The target is the double-stranded RNA-binding (DRBM) domain of ribonuclease 3 from Acinetobacter baylyi, and the binder is an antibody Fv.

Target sequence: DPKSRLQEYLQARKKPLPVYEVVDIQGDAPNQHFKVVCLVEGLPRVMGEGSSRRFAEQTAAAEILKLLEQ

Starting antibody: VH: QVQLVQSGAEVKKPGSSVKVSCKASGGSVSNLAVSWVRQAPGQGLEWMGRIILSFGIINYAQKFQGRVTITADESTSTAYMELSSLRSEDTAVYYCASLPYQVSLSEEVLDIWGQGTMVTVSS VL: DIQMTQSPSSLSASVGDRVTITCRASQGINSVLAWYQQKPGKAPKLLIYDASSLETGVPSRFSGSGSGTDFTFTISSLQPEDIATYYCQQFYGDRYTFGGGTKVEIK

Predicted complex (target, then binder):
């Protein structure tokens, strides 16, 4: 899963772990939409989104991995 | 706080190369991701490529693959873009720019652009 | 690379008018899209990031919306100082792209 893979990538390089933060929630349960940023030291700001916080975080981690795993 | 300062205007002949510099000052350079963006007279913005210095990751737009080389020198806090095999349609202003970037969750998103470097390709 | 189709390419409106500009991505980019303003002879200036988040110091008459492939930028009441060309840019993945731009003029 993307969050685990990102953590492993960063730990292998002795880099700080990612910080995930919810920056927006739209709608009401059960139709919420979450926007999450994934901050990694030395990388540009990356956004993920989805129907839950966890899914949005997984999406953000996947976006970061696209930058890292060319 | 952080500023991007570019090298001066250049006039080049077709078939030659140009190398534009972009020096970062006023902050930690190693934490920037730098894009190169050009704009021909009267035309739109074109993204050329980007370097993520701290991870050594460089990506180029498909249109420029094979002609553009982006590098950086950490000791001088300077990024470079070199475009080879110049043609008249490469006449443009070349910008370096940070990606939208946040140093910490408590700070605003950074948007930093160099002043632009005019490159004219003419015989 | 992801194509960004921006429309219209130009428009002319009166002071106080509502102005709407659209961008469409050739594939889903979530909300990883920014809007820039560029005045003649100047570098672009970030107005909106993450499709709808207003950059610090940007007037509230500017707004953005959308996710996935369809995005909208709005100036709720056009002002004389808003004469500029506006660009969207996607930041999805490892290769970025600008829309073609929209030149906004006052009648």
């Amino acid at each position: 899963d993307p969050k685990s893979r990102l953590q492993e990538y960063l730990q292998a390089r002795k880099k700080p772990l990612p910080v995930y933060e919810v920056v927006d929630i739209q709608g009401d349960a059960p139709n919420q939409h979450f926007k999450v940023v994934c901050l990694v030291e030395g990388l540009p700001r990356v956004m993920g989104e989805g129907s839950s916080r966890r899914f949005a975080e997984q999406t953000a981690a996947a976006e970061i991995l696209k930058l890292l795993e060319q | 706080q952080v500023q991007l300062v570019q090298s001066g205007a250049e006039v080049k002949k077709p078939g030659s190369s140009v190398k534009v510099s972009c020096k970062a000052s006023g902050g930690s350079v190693s934490n920037l991701a730098v894009s190169w963006v050009r704009q021909a007279p009267g035309q739109g913005l074109e993204w050329m490529g980007r370097i993520i210095l701290s991870f050594g990751i460089i990506n180029y737009a498909q249109k420029f693959q094979g002609r553009v080389t982006i590098t950086a020198d950490e000791s001088t806090s300077t990024a470079y873009m070199e475009l080879s095999s110049l043609r008249s349609e490469d006449t443009a202003v070349y910008y370096c720019a940070s990606l939208p970037y946040q140093v910490s969750l408590s700070e605003e998103v950074l948007d930093i652009w160099g002043q632009g470097t005019m490159v004219t390709v003419s015989s | 690379d992801i194509q960004m189709t921006q429309s219209p390419s130009s428009l002319s409106a009166s002071v106080g008018d509502r102005v709407t500009i659209t961008c469409r991505a050739s594939q889903g980019i979530n909300s990883v899209l920014a809007w820039y303003q560029q005045k003649p002879g100047k570098a672009p200036k970030l107005l909106i990031y993450d499709a709808s988040s207003l950059e610090t110091g940007v007037p509230s008459r500017f707004s953005g919306s959308g996710s996935g492939t369809d995005f909208t930028f709005t100036i709720s009441s056009l002002q004389p100082e808003d004469i500029a060309t506006y660009y969207c840019q996607q930041f999805y993945g490892d290769r970025y792209t600008f829309g073609g731009g929209t030149k906004v003029e006052i009648k």

The site spans two helical stretches (Y9 and L10, and E63 to L68), strand residue L39, and loop residues K15, V40 to R45, E69 and Q70. Antibody residues are marked HC (heavy chain) or LC (light chain), and unmarked residues are the target's. Numbering is sequential along each chain. Every structure and binding outcome here comes from prediction rather than measurement. Each variant is built on the current lead, the best design so far, and compared with it.

Q: HC E108, in CDR-H3, has no steady contact with the target. How does HC E108Y compare with the starting antibody in predicted affinity?

A: It falls short, and no reliable pose emerges. The contacts do not explain why, though the glutamate may help shape its own loop. The starting antibody remains the lead.

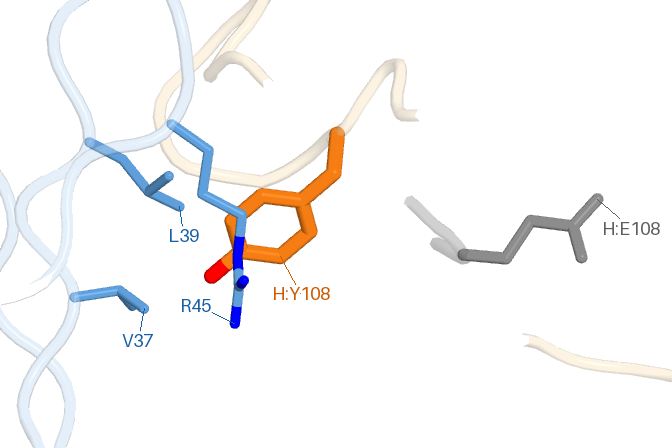
HC E108Y laid onto the earlier pose near V37, L39 and R45, with the old side chain gray, the new one orange and target residues blue. Here and below, any dashes link polar atoms that lie close in one sampled model; the text goes by what most predictions agree on, which may be fewer bonds.

Q: HC I57 (CDR-H2) rests on L68 and Q70, HC L105 (CDR-H3) on E21 and L39, and LC D94 (CDR-L3) grazes K66, L67 and Q70. Does HC I57V + HC L105Y + LC D94N damage binding?

A: It doesn't; predicted binding improves, and all three replacements carry forward. HC V57 keeps L68, while HC Y105 finds no steady partner. LC N94 packs on L67 and hydrogen-bonds to the backbone of K66 and E69. Elsewhere, contacts form along L39, V40 and G42, and CDR-L1 lets go of E49. An amide can donate hydrogen bonds to backbone carbonyls where aspartate cannot, which may help, but the credit belongs to the set.

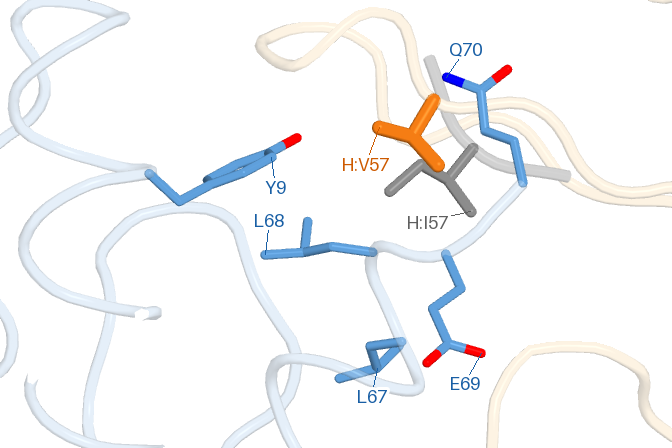
HC I57V beside Y9, L67, L68, E69 and Q70.

Q: HC F55, in CDR-H2, nestles among Y9, L10, K15, L43 and L68. Tighter or looser binding after HC F55H?

A: Much looser, by prediction, with no dependable pose. This patch is largely hydrophobic, and histidine's smaller, polar ring probably covers it poorly. The lead keeps phenylalanine.

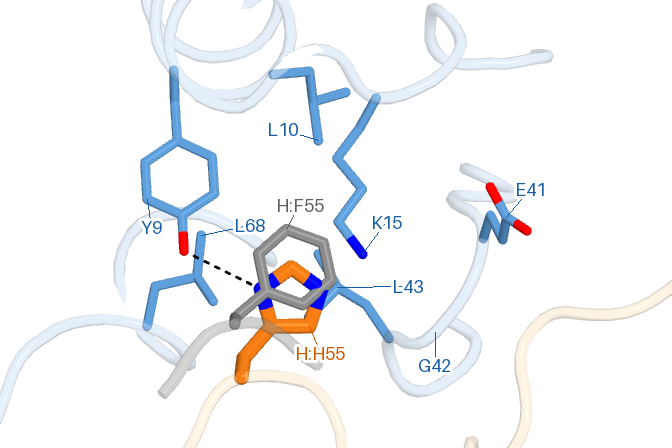
HC F55H among Y9, L10, K15, E41, G42, L43 and L68.

Q: HC F55 occupies that same patch. In CDR-H3, HC Y101 lies against P44 and R45, with a backbone hydrogen bond to R45, and HC S104 brushes E41. In which direction does HC F55L + HC Y101E + HC S104R push binding?

A: Sharply downward in the prediction, and the antibody cannot be placed with confidence. Two aromatic rings go and two charges arrive together, so no one replacement can be blamed. None is kept.

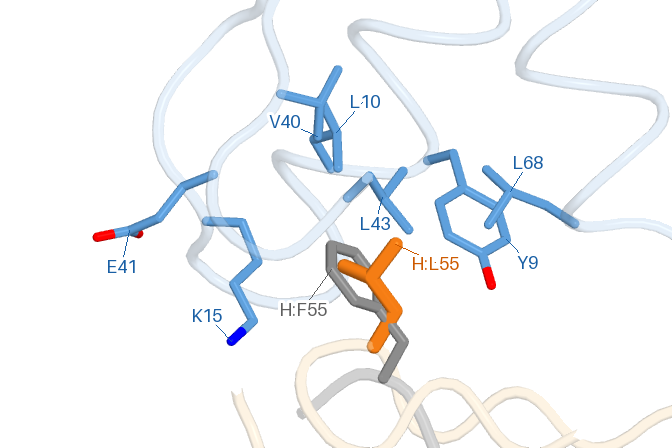
HC F55L with Y9, L10, K15, V40, E41, L43 and L68.

Q: LC D50, in CDR-L2, forms a salt bridge with R45. Should LC D50Q be a priority when choosing binders to make?

A: There is no particular reason; expected binding is about the same, and the lead stands. The glutamine makes no steady contact, and CDR-H3 loses some hold on L39, V40 and R45. The bridge seems dispensable, perhaps because water competes well for exposed charges.

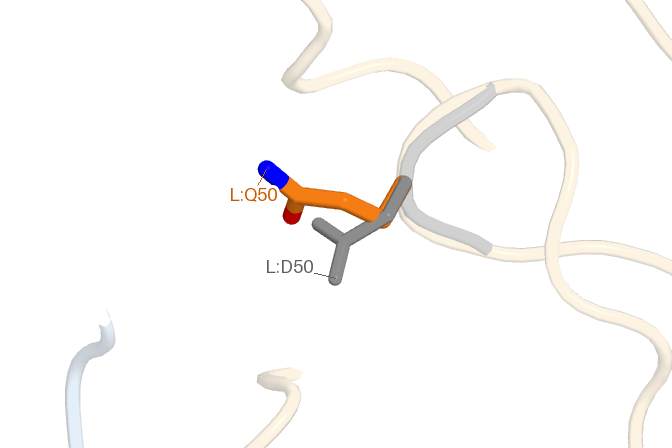
LC D50Q, with the old binder laid onto the new pose and no target residue close enough to draw.

Q: HC I58 (CDR-H2) skims Q70. HC V103 (CDR-H3) packs on L39, V40, E41 and R45 and pairs its backbone with G42 and L43, while LC N94 holds K66, L67 and E69. Does HC I58T + HC V103I + LC N94V bind better?

A: No, modelled binding stays about the same, so the lead is unchanged. HC T58 still skims Q70, HC I103 only grazes G42 to P44, and LC V94 keeps just L67. New hydrogen bonds, from HC N59 to the L67 backbone and HC S104 to the L43 backbone, may offset the losses.

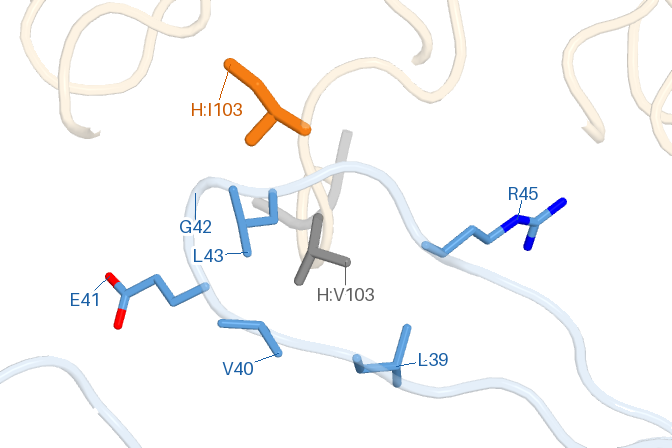
HC V103I alongside L39 to L43 and R45.

Q: LC V32, in CDR-L1, has no steady partner on the target. How does LC V32R compare with the current lead?

A: It outperforms the lead in predicted affinity and takes its place. The arginine only lightly touches P44, R45 and E63. HC I52 gains L67 and the CDR-H3 contacts rearrange. A long, positive side chain may suit the acidic E63, although no salt bridge appears and the contacts explain little.

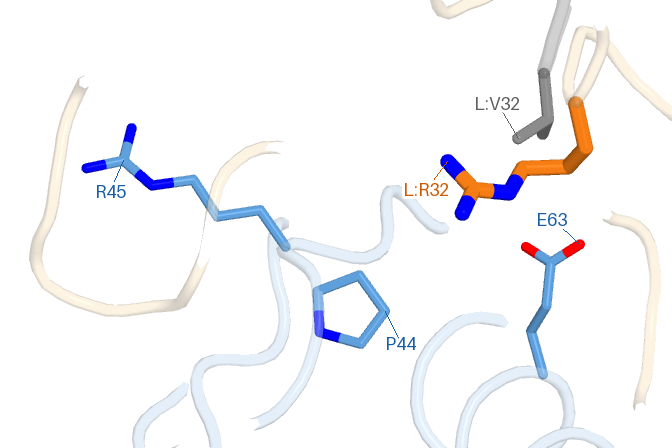
LC V32R near P44, R45 and E63.

Q: LC N94 packs on L67 and hydrogen-bonds to the backbone of K66 and E69. Does LC N94H damage binding?

A: It does; computed binding suffers, and asparagine stays. Histidine makes only glancing contact with K66 and L67, and LC Y92 loses its hydrogen bond to K66. The ring probably fits this helix end less well than the compact amide. Valine, tolerated earlier alongside other replacements, at least kept the L67 packing.

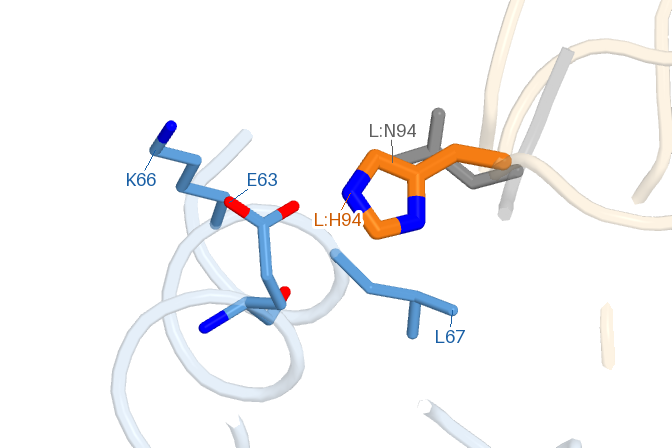
LC N94H near E63, K66 and L67, with the old binder laid onto the new pose.

Q: LC G93, in CDR-L3, just reaches K66 and L67. Tighter or looser after LC G93R?

A: Neither, really, in the prediction, and it is not adopted. The arginine packs on K66 and forms a salt bridge with E69. The cost of ordering a flexible side chain beside a lysine may cancel that gain.

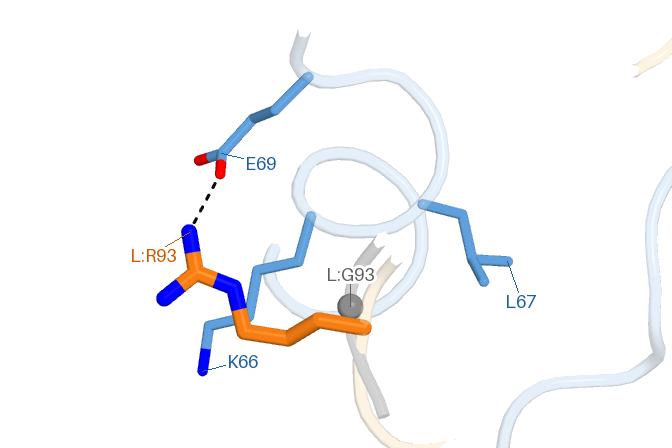
LC G93R beside K66, L67 and E69.

Q: LC N30, in CDR-L1, hydrogen-bonds to E63. In which direction does LC N30D push binding?

A: Nowhere much; predicted binding stays put, as does the lead. The aspartate puts a like charge near E63, and packing on G42 and L67 slips elsewhere. Water or nearby LC R32 may soften the repulsion.

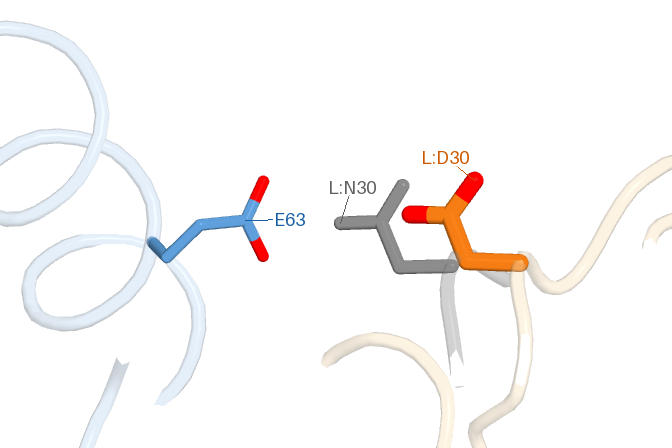
LC N30D next to E63.

Q: LC R32 lightly touches P44, R45 and E63. Should LC R32T be a priority?

A: No; expected binding falls, so arginine remains. Threonine makes no steady contact, and LC N94 loses its bond to the K66 backbone. Both short, neutral residues tried here trail arginine, suggesting that reach or charge matters.

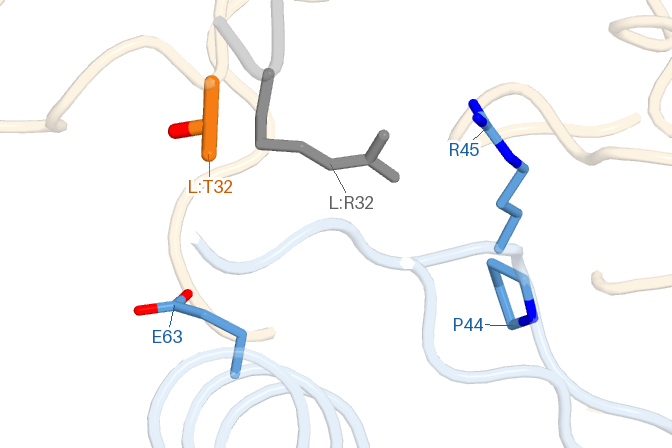
LC R32T with P44, R45 and E63.

Q: HC F55 sits in its hydrophobic patch. HC S104 now packs on L39 and V40 and hydrogen-bonds to the backbone of V40 and L43, while LC N94 holds the helix end. Does HC F55Y + HC S104T + LC N94G bind better?

A: No, it is predicted to bind worse and is set aside. HC Y55 keeps the ring's contacts and adds a hydrogen bond to the E41 backbone, but HC T104 and LC G94 hardly touch the target. Their lost bonds are a plausible cause, though tyrosine's own effect is not isolated.

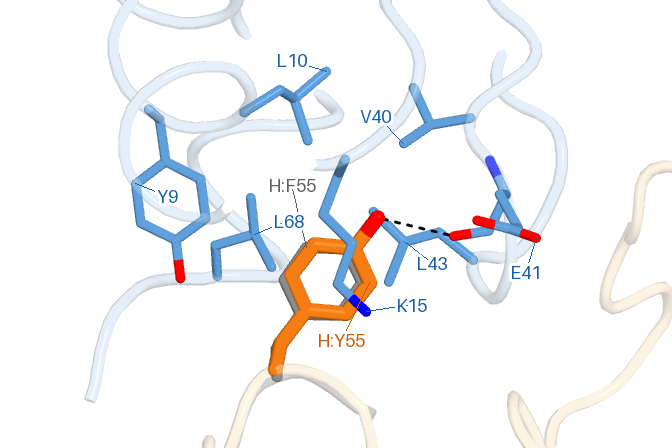
HC F55Y among Y9, L10, K15, V40, E41, L43 and L68.

Q: HC A33 (CDR-H1) has no steady contact, HC Y105 packs on L39, and the HC S106 backbone hydrogen-bonds to R45. How does HC A33V + HC Y105T + HC S106N compare with the current lead?

A: It comes out ahead in modelled affinity and becomes the lead. HC V33 packs on P44, HC T105 grazes R45, and HC N106 keeps the backbone bond. HC S54 also engages G42. Valine's extra methyl groups should suit the nonpolar proline ring, but the gain cannot be assigned to one replacement.

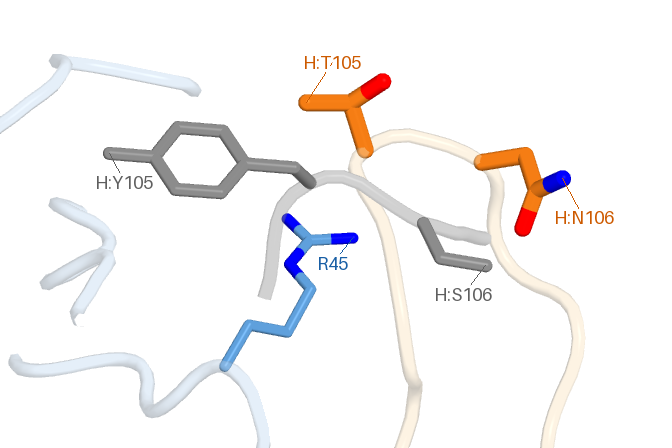
HC Y105T + HC S106N near R45, with the old binder laid onto the new pose.

Q: HC S54 (CDR-H2) hydrogen-bonds with K15 and G42, HC F55 covers the hydrophobic patch, and LC Y92 (CDR-L3) leans on K66. Does HC S54N + HC F55D + LC Y92V damage binding?

A: It does; predicted binding suffers badly, no trustworthy pose remains, and the lead stands. Burying aspartate among leucines is likely costly and fits the earlier histidine result, though the other replacements may contribute.

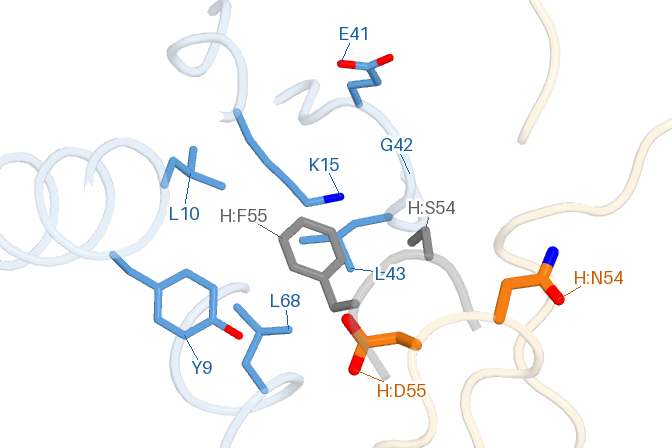
HC F55D + HC S54N with Y9, L10, K15, E41, G42, L43 and L68.

Q: In the current lead, HC S104 only brushes R45. Tighter or looser after HC S104W?

A: Tighter, by prediction, and tryptophan carries forward. It packs on V40 and E41, while LC R32 loses packing on E63. The broad indole ring probably covers nonpolar surface that serine cannot.

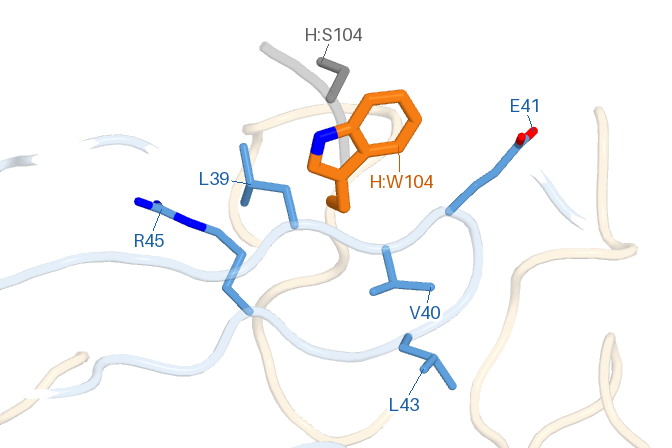
HC S104W near L39, V40, E41, L43 and R45, with the old binder laid onto the new pose.

Q: HC T105 has no steady target contact. In which direction does HC T105Y push binding?

A: Downward, as computed, so threonine stays. The tyrosine merely grazes R45, and HC W104 loses both V40 and E41. Tyrosine was acceptable in earlier leads, so the likely trouble is a bulky neighbor unsettling the tryptophan.

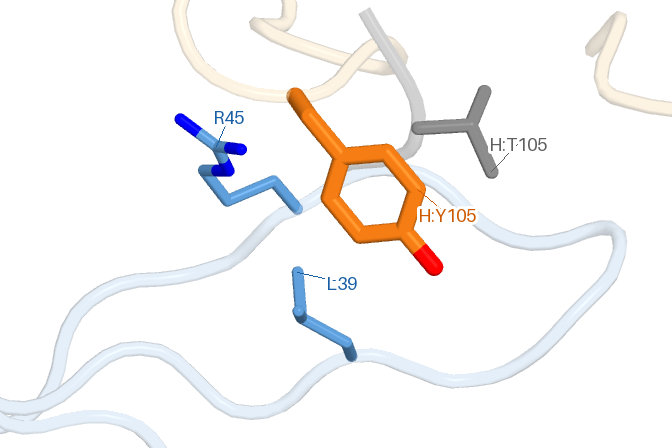
HC T105Y near L39 and R45, with the old binder laid onto the new pose.

Q: HC N31 (CDR-H1) rests on G42, HC I58 skims Q70, and HC W104 packs on V40 and E41. Should HC N31K + HC I58L + HC W104S be a priority?

A: No; predicted binding falls, and the lead is retained. HC K31 packs on L43 and P44, HC L58 still skims Q70, and HC S104 only brushes R45. HC V33 loses P44 as well. Removing tryptophan probably contributes, since the opposite replacement helped on its own.

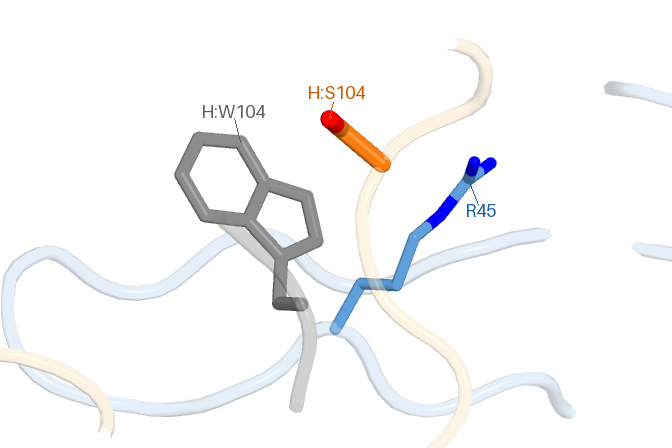
HC W104S near R45, with the old binder laid onto the new pose.

The best design overall is the lead made by HC S104W. Relative to the start, it carries HC A33V + HC I57V + HC S104W + HC L105T + HC S106N + LC V32R + LC D94N. It is predicted to bind far better, with a confidently modelled interface.

Final antibody: VH: QVQLVQSGAEVKKPGSSVKVSCKASGGSVSNLVVSWVRQAPGQGLEWMGRIILSFGVINYAQKFQGRVTITADESTSTAYMELSSLRSEDTAVYYCASLPYQVWTNEEVLDIWGQGTMVTVSS VL: DIQMTQSPSSLSASVGDRVTITCRASQGINSRLAWYQQKPGKAPKLLIYDASSLETGVPSRFSGSGSGTDFTFTISSLQPEDIATYYCQQFYGNRYTFGGGTKVEIK

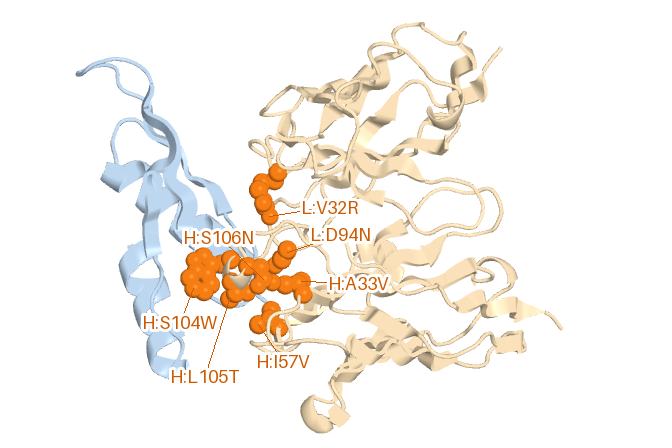
The whole final complex, with the target pale blue, the binder pale orange and side chains that differ from the start as orange spheres.

For this target, the predictions favor a nonpolar aromatic ring at HC 55 against Y9, L10, K15, L43 and L68, flanked by HC I52 and HC V57. Along the target's loop, they favor tryptophan at HC 104 over V40 and E41, with a small neighbor at HC 105. Valine at HC 33 covers P44, though it is never tested alone. At the helix end, a compact amide at LC 94 bonds to the backbone of K66 and E69, while HC R50 and HC N59 add backbone hydrogen bonds nearby. LC 32 does best with long, positive arginine.

The predictions argue against histidine, and probably any charge, at HC 55, against histidine at LC 94, and against bulk beside HC W104. Tyrosine at HC 108 is also disfavored, even though the glutamate it replaces makes no steady contact. Adding a salt bridge to E69 or removing one to R45 changes little, so close packing and backbone hydrogen bonds look like the better investment.